# Designing an antibody against 4a-hydroxytetrahydrobiopterin dehydratase

The target was a bacterial 4a-hydroxytetrahydrobiopterin dehydratase: MDISKLTNSEITEELKNRLQHWKLIENKLQASFKLTSFAESLTLIAQIGTISEKLDHHAEIWNLYDQVTLSVWSHDAGGITERDLEFAQQATSAYQAIAGRGQAYQSQTTTSPPESA

The starting antibody Fv, with heavy (HC) and light (LC) chains each numbered sequentially, was: VH: QVQLVQSGAEVKKPGSSVKVSCKASGGTLNHYLISWVRQAPGQGLEWMGGIVIVFGIINYAQKFQGRVTITADESTSTAYMELSSLRSEDTAVYYCARNGGVRLGNFFILTMYMLIWGQGTTVTVSS VL: QSALTQPASVSASPGQSITISCTGTSSDVGGLGFVSWYQQHPGKAPKLLIFDVSKRASGVSHRFSGSKSGNTASLTISGLQAEDEADYYCASLADGPQFVFGTGTKVTVL

Backbone model:
Amino acid sequence: MDISKLTNSEITEELKNRLQHWKLIENKLQASFKLTSFAESLTLIAQIGTISEKLDHHAEIWNLYDQVTLSVWSHDAGGITERDLEFAQQATSAYQAIAGRGQAYQSQTTTSPPESA
Amino acid sequence: QVQLVQSGAEVKKPGSSVKVSCKASGGTLNHYLISWVRQAPGQGLEWMGGIVIVFGIINYAQKFQGRVTITADESTSTAYMELSSLRSEDTAVYYCARNGGVRLGNFFILTMYMLIWGQGTTVTVSS
Amino acid sequence: QSALTQPASVSASPGQSITISCTGTSSDVGGLGFVSWYQQHPGKAPKLLIFDVSKRASGVSHRFSGSKSGNTASLTISGLQAEDEADYYCASLADGPQFVFGTGTKVTVL
């Protein structure tokens, strides 16, 4: 069953209070995490997979070597719901267990996929 | 096909700055790693740094840290490289390059090899 | 960050095979070793030949092949042709992330 779409004010308060690594960008929650190695980034990605299945909720996962960027939103609600916030919380906790620190990156979201070589 | 078009040749005095642009034609730079590489006359290739435009993630080569600034304008799909405090040894051809990537459903992998290269911009530093 | 070591020059006659070495460290070539190779003709921008050690870029002749053992990557050009006369650079991801080119190899077709 669908969880109600949150207002921008509700989202901003949650990000400020408990999801400081995450930003609201173009109606999506986005965070960038830097690990110390490619192996650690793959470990985080595997744990994101487990979280996604547990919550029945899937993010876009972007990997550049030791960097992982996550972008999550609720298509069926047309925005951000409590499920997105729960995903973000669990993803952040997984990152902290692996790396012990994180950085939020300012980003501008577009939807164009990368070109293959 | 995507092509990278760079700004024209520049002649600069020591101590000044130069800003080189790199614009995609027939595509975009926004979801890619864009690298800057230079080559002094008769010398090899030297990586200066790169940017993932959509995320604003920038990495500089340690040699150029503090003198190079890499920026981008997502709305025009243009990357920029500015090199300050120019010296005669900064005389070189400056290239931009777009790296490749792979998409597997919701999983996107960006790579560290330089697939598409700009034509190069000659910067001459002389008094 | 030190450049990867390549021989300064290699020469051979048409039809022969040559191999260009690219030696780094356990922090770059010997690590995950995402090694790529680039061809550069005089006055031209570099062109990607090989990525991920051994994969040919689209449109690159099967005469070009790549491999790696330990801290050394290799580019092999079989059936050498006049148009193969160029400068060749390896490159690798290094810690940090940093990206490092080799010193370059001039290939001469005799």
């Amino acid at each position: 069953m669908d969880i109600s779409k949150l207002t921008n004010s509700e989202i901003t308060e949650e990000l400020k209070n408990r999801l400081q690594h995450w930003k609201l960008i173009e109606n999506k929650l986005q965070a960038s995490f830097k690990l110390t190695s490619f192996a650690e980034s793959l470990t985080l990605i595997a744990q994101i997979g487990t979280i996604s299945e547990k919550l029945d909720h899937h993010a876009e996962i972007w990997n550049l070597y030791d960097q992982v960027t996550l972008s999550v939103w609720s298509h069926d609600a047309g925005g951000i719901t409590e499920r997105d916030l729960e995903f973000a919380q669990q993803a952040t906790s997984a990152y902290q267990a692996i790396a012990g620190r994180g950085q939020a990156y300012q980003s501008q979201t577009t939807t164009s996929p990368p070109e293959s070589a | 096909q995507v092509q990278l078009v760079q700004s024209g040749a520049e002649v600069k005095k020591p101590g000044s700055s130069v800003k080189v642009s790199c614009k995609a034609s027939g595509g975009t730079l926004n979801h890619y790693l864009i690298s800057w590489v230079r080559q002094a006359p008769g010398q090899g290739l030297e990586w200066m740094g790169g940017i993932v435009i959509v995320f604003g993630i920038i990495n500089y080569a340690q040699k150029f840290q503090g003198r190079v600034t890499i920026t981008a304008d997502e709305s025009t799909s243009t990357a920029y490289m500015e090199l300050s405090s120019l010296r005669s040894e900064d005389t070189a051809v400056y290239y931009c390059a777009r790296n490749g990537g792979v998409r597997l459903g919701n999983f996107f992998i960006l790579t560290m090899y330089m697939l598409i290269w700009g034509q190069g911009t000659t910067v001459t530093v002389s008094s | 960050q030190s450049a990867l070591t390549q021989p300064a020059s290699v020469s051979a006659s048409p039809g022969q095979s040559i191999t260009i070495s690219c030696t780094g460290t356990s922090s770059d070539v010997g690590g995950l070793g995402f090694v790529s190779w680039y061809q550069q003709h005089p006055g031209k921008a570099p062109k990607l030949l090989i990525f991920d050690v051994s994969k040919r870029a689209s449109g690159v002749s099967h005469r070009f092949s790549g491999s790696k053992s330990g801290n050394t990557a290799s580019l092999t050009i079989s059936g050498l042709q006049a148009e193969d006369e160029a400068d060749y650079y390896c490159a690798s991801l290094a810690d940090g992330p940093q990206f490092v080119f080799g010193t370059g190899t001039k290939v001469t077709v005799l």

Every structure and outcome below was computed, and none was confirmed by experiment.

Trial 1. HC I57L+F107D changed HC Ile57, which grazed target Ser32 and Gln67, and HC Phe107, which rested against target Ile45, Ile61 and Asn63. The pair seemed to hurt predicted binding, so the starting design remained the reference, the best design so far. The variant could not be placed reliably on the target. A charged aspartate facing two isoleucines is a plausible cause, though the substitutions were not separated.

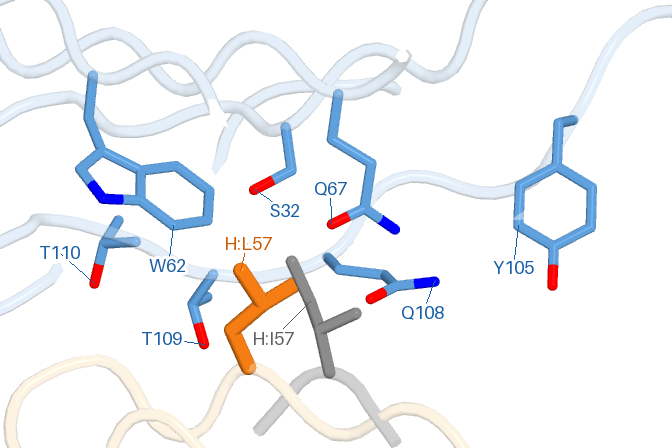
HC I57L near target Ser32, Trp62 and Gln67, with the old side chain gray, the new one orange and target residues blue. In every panel, a dashed line is a polar contact in that particular model; only those that persist from model to model count as bonds in the text.

Trial 2. HC F108Y + LC L93V altered both CDR3 loops. HC Phe108 lay against target Glu60 and Trp62, its backbone hydrogen-bonded to those of Ile61 and Asn63, while LC Leu93 touched target Tyr65. The pair appeared to boost predicted binding greatly and became the reference. Both new residues kept the same partners, but the pose shifted: LC Leu32 traded target Tyr65 for Ala39, and LC Asp95 met target Ser37 and approached Asp66. A better overall fit may explain the gain, which cannot be assigned to either substitution.

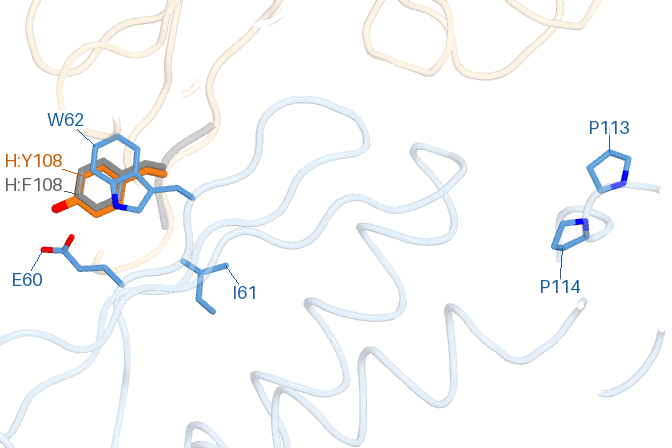
HC F108Y beside target Glu60, Ile61 and Trp62.

Trial 3. HC F107I replaced the ring that touched target Ile45, Ile61 and Asn63 with a smaller, branched side chain. Our model estimated that binding was about the same, and the reference stood. The isoleucine reached only Ile61, while HC Asn106 gained a hydrogen bond to the backbone of target Ala59. That bond may have offset the lost packing.

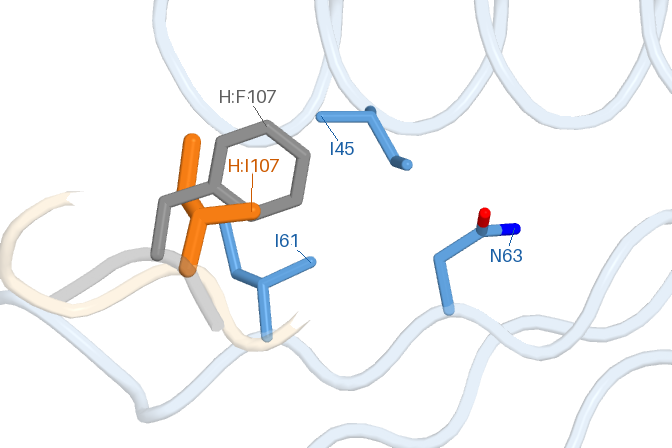
HC F107I with target Ile45, Ile61 and Asn63.

Trial 4. HC N106Q + LC P97G changed an asparagine that shared a backbone hydrogen bond with target Ile61 and a proline that sat against target Tyr65 and Gln67. In the prediction, this seemed to hurt binding badly, and neither substitution was kept. No dependable pose emerged. Swapping rigid proline for flexible glycine may have loosened the LC loop, but the longer glutamine could also have contributed.

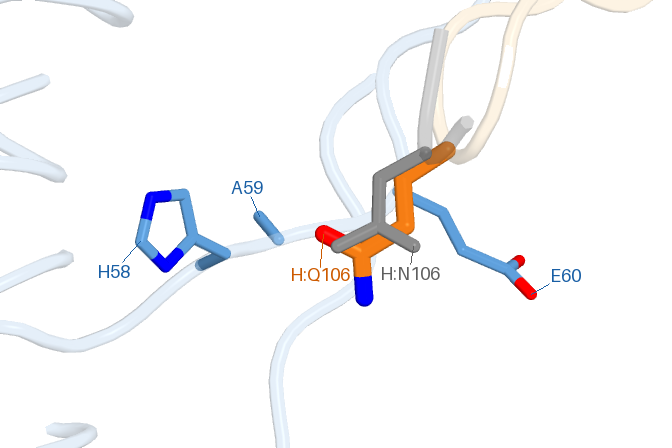
HC N106Q near target His58, Ala59 and Glu60.

Trial 5. HC H31V + LC P97N replaced a histidine touching target Trp62 and the same proline beside target Tyr65 and Gln67. Computed binding appeared severely compromised, leaving the reference unchanged. HC Val31 still touched Trp62, and LC Asn97 hydrogen-bonded to target Asp66 and Gln67. However, the pose moved, LC Gly96 lost its backbone bond to target Lys34, and LC contacts with target Ser37 and Ala39 disappeared. The new hydrogen bonds apparently did not repay those losses.

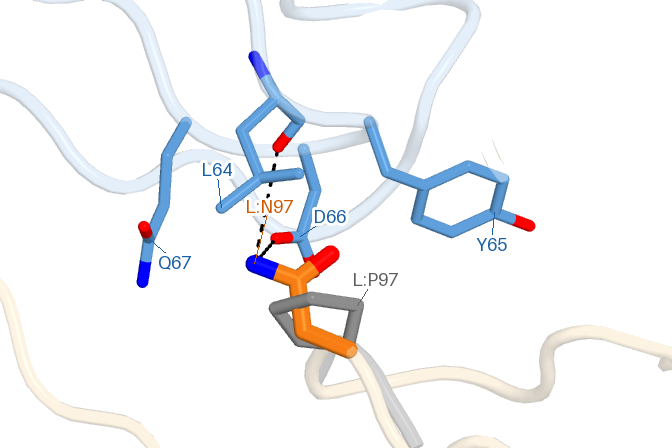
LC P97N among target Leu64, Tyr65, Asp66 and Gln67, with the old binder overlaid on the new pose.

Trial 6. LC L32H+G96R changed a leucine lying on target Phe38 and Ala39 and a glycine whose backbone bonded to target Lys34 and Asp66. Our model estimated that binding fell sharply, and the pair was dropped. In the shifted pose, LC His32 had no consistent partner, and LC Arg96 leaned on Asp66 without the glycine's bonds. LC Asp95 also left target Ser37, and LC Pro97 left target Tyr65. Either substitution could have unseated this part of the interface.

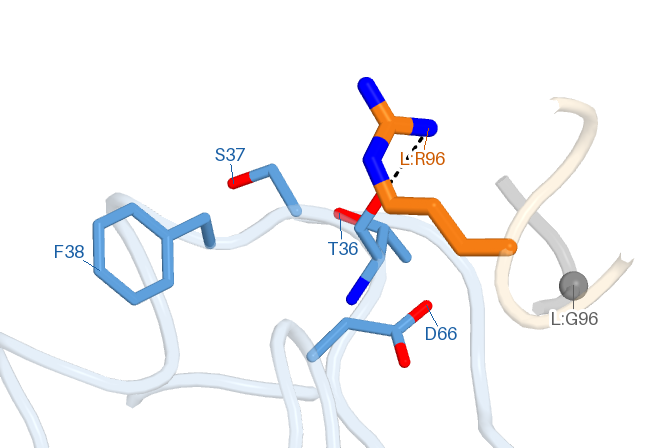
LC G96R near target Thr36, Ser37, Phe38 and Asp66, with the old binder overlaid on the new pose.

Trial 7. HC M112Q put an amide in place of the methionine that contacted target Leu64. This seemed to do great harm to predicted binding, so the methionine stayed. The glutamine only brushed target Leu64 and Tyr65. LC Pro97 picked up Leu64, while LC Leu32 lost target Ala39. Glutamine is close to methionine in size, which suggests that its polarity suited this hydrophobic patch poorly.

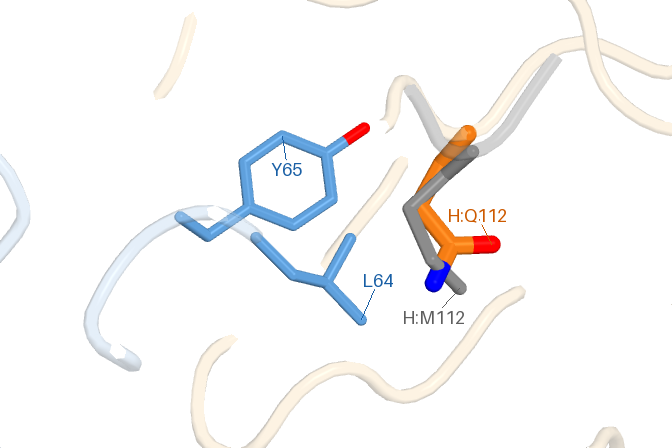
HC M112Q beside target Leu64 and Tyr65, with the old binder overlaid on the new pose.

Trial 8. HC H31K + LC D95S replaced the histidine on target Trp62 and an aspartate that touched target Ser37 close to Asp66. The pair appeared to improve modelled binding and became the reference. HC Lys31 kept the Trp62 contact, and LC Ser95 hydrogen-bonded to the backbone of target Thr36. As the pose adjusted, HC Met112 gained target Tyr65, LC Pro97 gained target Leu64, and LC Leu32 lost target Ala39. Relieving repulsion between the two aspartates is a likely explanation, although the lysine's share is unknown.

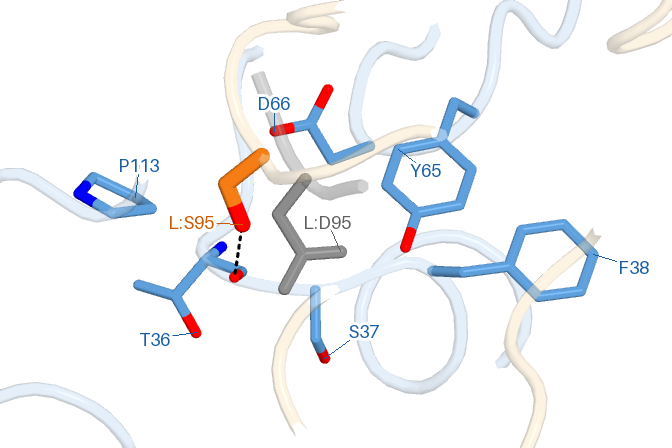
LC D95S with target Thr36, Ser37 and Asp66.

Trial 9. HC L33Y+N59D changed a leucine packed against target Leu64 and an asparagine in faint contact with target Lys34, Leu64 and Gln67. Our model estimated much weaker binding, and the reference held. HC Tyr33 still touched Leu64, and HC Asp59 gained a hydrogen bond to Gln67, so the contacts do not explain the result. The ring's bulk or the cost of partly burying a charge may have mattered.

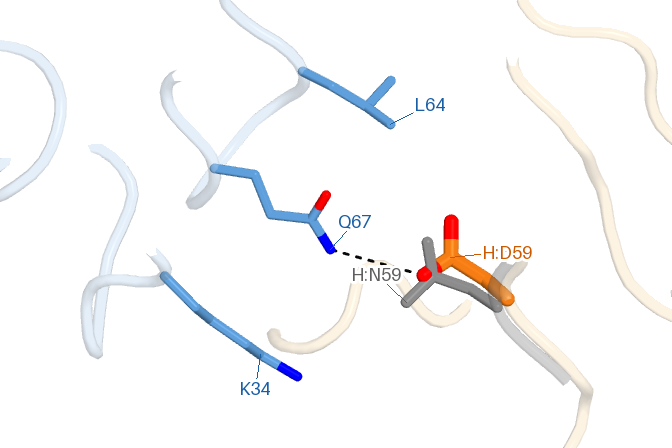
HC N59D near target Lys34, Leu64 and Gln67.

Trial 10. HC M112Q was tried on the updated reference, where the methionine rested on target Tyr65. It again seemed to hurt predicted binding, though less severely, and was not kept. The glutamine maintained the Tyr65 contact in a shifted pose, and LC Pro97 added target Gln67. Contact alone was apparently insufficient, perhaps because an amide gives up favorable interactions with water when it packs against a ring.

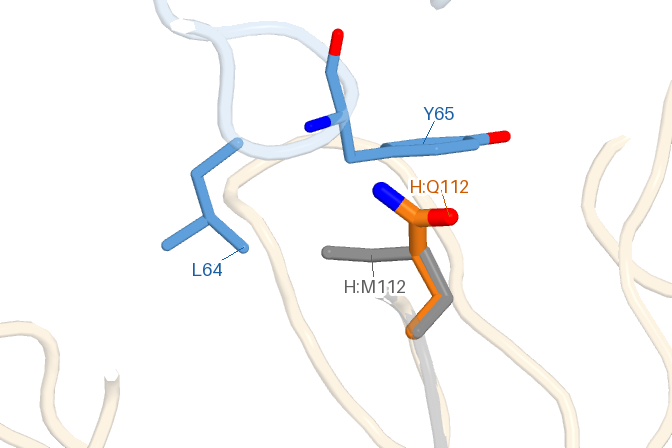
HC M112Q with target Leu64 and Tyr65, the old binder superimposed on the new pose.

Trial 11. HC L33A+Y108I shortened the leucine on target Leu64 and replaced the tyrosine on target Glu60 and Trp62. Modelled binding appeared to suffer greatly, and the pair was discarded. HC Ala33 scarcely reached Leu64, whereas HC Ile108 kept both packing partners and the backbone bonds. The pose shifted, bringing HC Ile57 onto target Thr69 and bonding LC Ser95 to target Asp66. The smaller side chains probably covered the target less well, at one position or both.

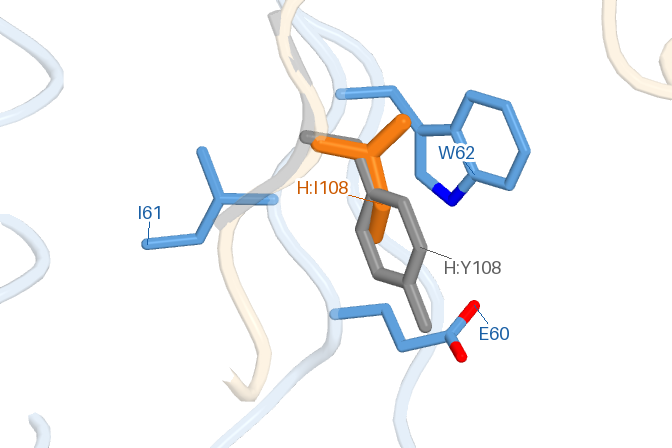
HC Y108I beside target Glu60, Ile61 and Trp62.

Trial 12. HC F55P+Y108R replaced two rings touching target Trp62. HC Phe55 also contacted target Gln30 and Thr69, and HC Tyr108 contacted target Glu60. Our model estimated a large loss of binding, so both rings stayed. HC Pro55 gained a backbone hydrogen bond to Gln30 but lost Thr69, and HC Arg108 lost Glu60 despite its opposite charge. HC Ile57 met Trp62 and Thr69, while LC Ser95 switched its bond from target Thr36 to Asp66. Both new residues still touched Trp62, but perhaps less effectively than aromatic rings.

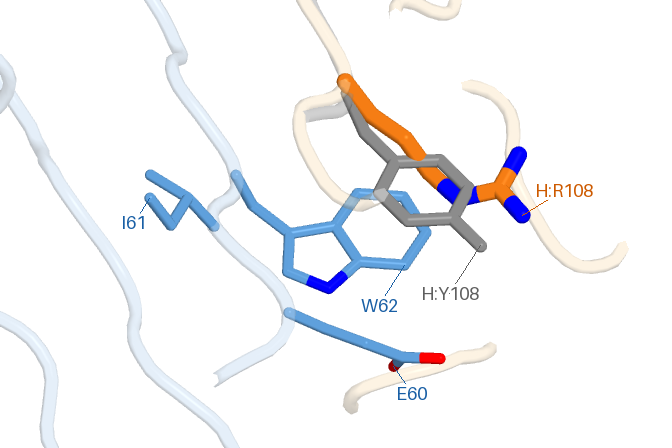
HC Y108R beside target Glu60, Ile61 and Trp62.

Trial 13. LC P97Y exchanged the proline on target Leu64 and Tyr65 for tyrosine. The substitution seemed to weaken computed binding and was set aside. The tyrosine touched the same residues, but the pose moved and LC Gly96 lost its backbone bond to target Lys34, as in trial 5. Proline probably helped hold its neighbor in position for that bond.

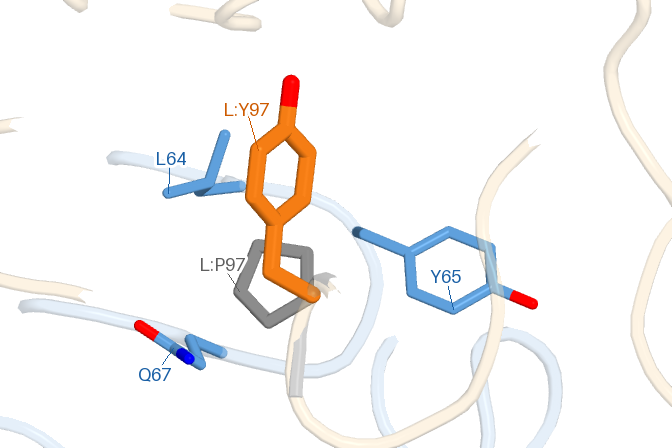
LC P97Y near target Leu64, Tyr65 and Gln67, with the old binder overlaid on the new pose.

Trial 14. HC G101L added a side chain where glycine had made no consistent contact with the target. It appeared to boost predicted binding and joined the reference. With a shift in pose, the leucine settled against target Trp62. Since this substitution came alone, the gain belonged to it, most likely because it buried more of the tryptophan's broad hydrophobic surface.

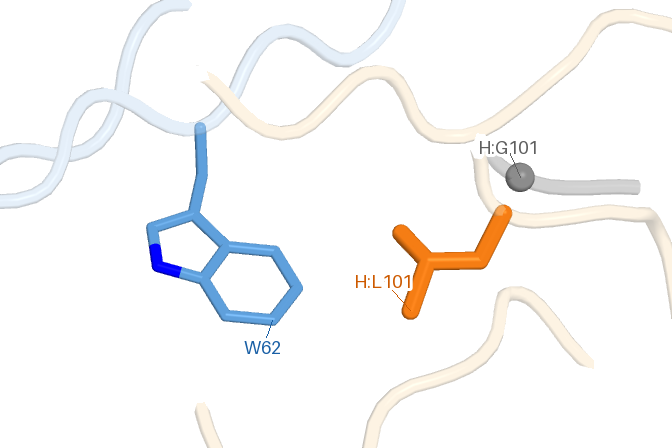
HC G101L next to target Trp62.

Trial 15. LC G96R, now alone, replaced the glycine whose backbone bonded to target Lys34, Asp66 and Gln67. Our model estimated that it diminished binding, and the glycine was retained. The arginine kept only the Lys34 bond and brought its positive charge close to that lysine. LC Leu32 gained target Tyr65, but LC Ser95 lost target Thr36, and both HC Leu33 and LC Pro97 lost target Leu64. Repulsion and crowding may both have contributed.

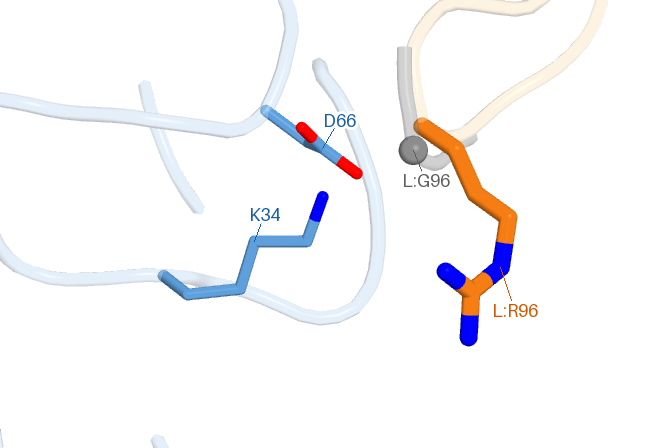
LC G96R with target Lys34 and Asp66.

Trial 16. HC L33V + LC G96Y trimmed the leucine on target Leu64 and put a ring on the same hydrogen-bonding glycine. The pair seemed very damaging to predicted binding, and the reference stood. HC Val33 still reached Leu64, while LC Tyr96 lay against target Leu64, Tyr65 and Asp66 without the backbone bonds. The pose shifted, separating LC Phe34, Ser95 and Pro97 from target Phe38, Thr36 and Leu64, respectively. The valine may share the blame, but an uncharged replacement also losing the glycine's bonds suggests a problem of size or backbone shape.

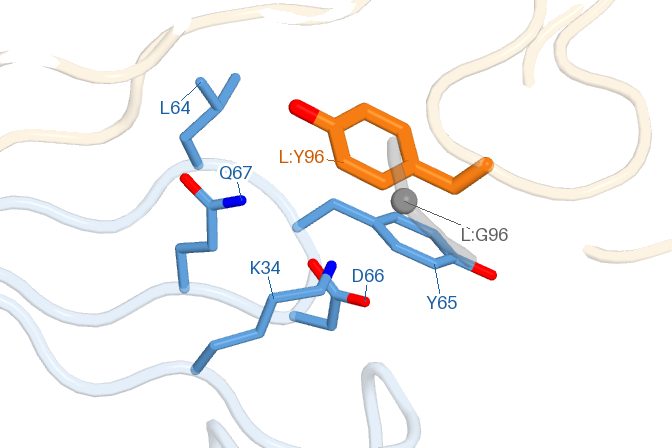
LC G96Y among target Lys34, Leu64, Tyr65, Asp66 and Gln67.

Trial 17. HC F107I was revisited on the current reference, where the phenylalanine still touched target Ile45, Ile61 and Asn63. It appeared roughly neutral for predicted binding and was not adopted. Once more the isoleucine contacted only Ile61, and HC Asn106 bonded to the backbone of target Ala59, suggesting the same trade as in trial 3.

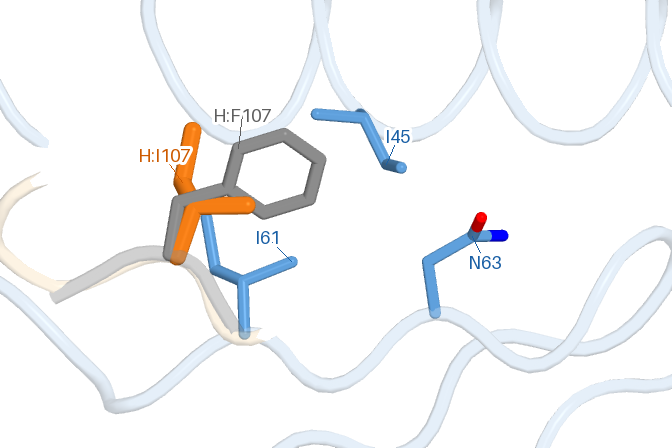
HC F107I beside target Ile45, Ile61 and Asn63.

The best design was the reference from trial 14, carrying HC H31K+G101L+F108Y and LC L93V+D95S. It was predicted to bind far better than the start, with a confidently modelled interface.

Its sequence was: VH: QVQLVQSGAEVKKPGSSVKVSCKASGGTLNKYLISWVRQAPGQGLEWMGGIVIVFGIINYAQKFQGRVTITADESTSTAYMELSSLRSEDTAVYYCARNGLVRLGNFYILTMYMLIWGQGTTVTVSS VL: QSALTQPASVSASPGQSITISCTGTSSDVGGLGFVSWYQQHPGKAPKLLIFDVSKRASGVSHRFSGSKSGNTASLTISGLQAEDEADYYCASVASGPQFVFGTGTKVTVL

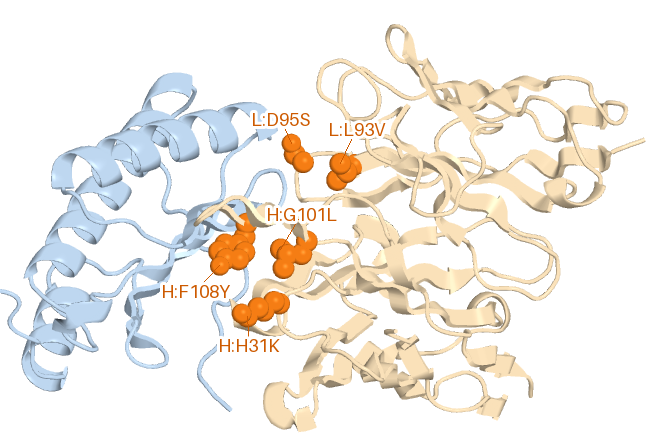
The whole final complex, with the target pale blue, the binder pale orange and side chains that differ from the start as orange spheres.

The predictions favor a binder that pairs its backbone with the target strand at Ile61 and Asn63, as HC Asn106, Tyr108 and Leu110 did, and covers the hydrophobic side chains nearby. Target Trp62 was the hub, surrounded by HC Lys31, Phe55, Leu101, Tyr108 and Leu110. Leucine at HC 101 was the one gain traced to a single substitution. Aromatic rings look preferable at HC 55 and 108, although that evidence came from paired changes. At HC 107, phenylalanine and isoleucine served about equally, while a pair containing aspartate fared worse.

Around target Phe38, Leu64 and Tyr65, the predictions favor nonpolar packing, supplied by HC Leu33 and Met112 and LC Leu32, Phe34, Val93 and Pro97. Beside that patch, they favor a compact, uncharged loop: serine at LC 95 to bond with target Thr36, glycine at LC 96 to offer its backbone to target Lys34, Asp66 and Gln67, and proline at LC 97, probably to hold the shape.

They argue against polar glutamine at HC 112, bulk at LC 96, replacing LC Pro97, and like charges near target Lys34 or Asp66. Several variants gained a hydrogen bond and still lost predicted binding, so a new contact has to be weighed against the packing and backbone bonds it displaces.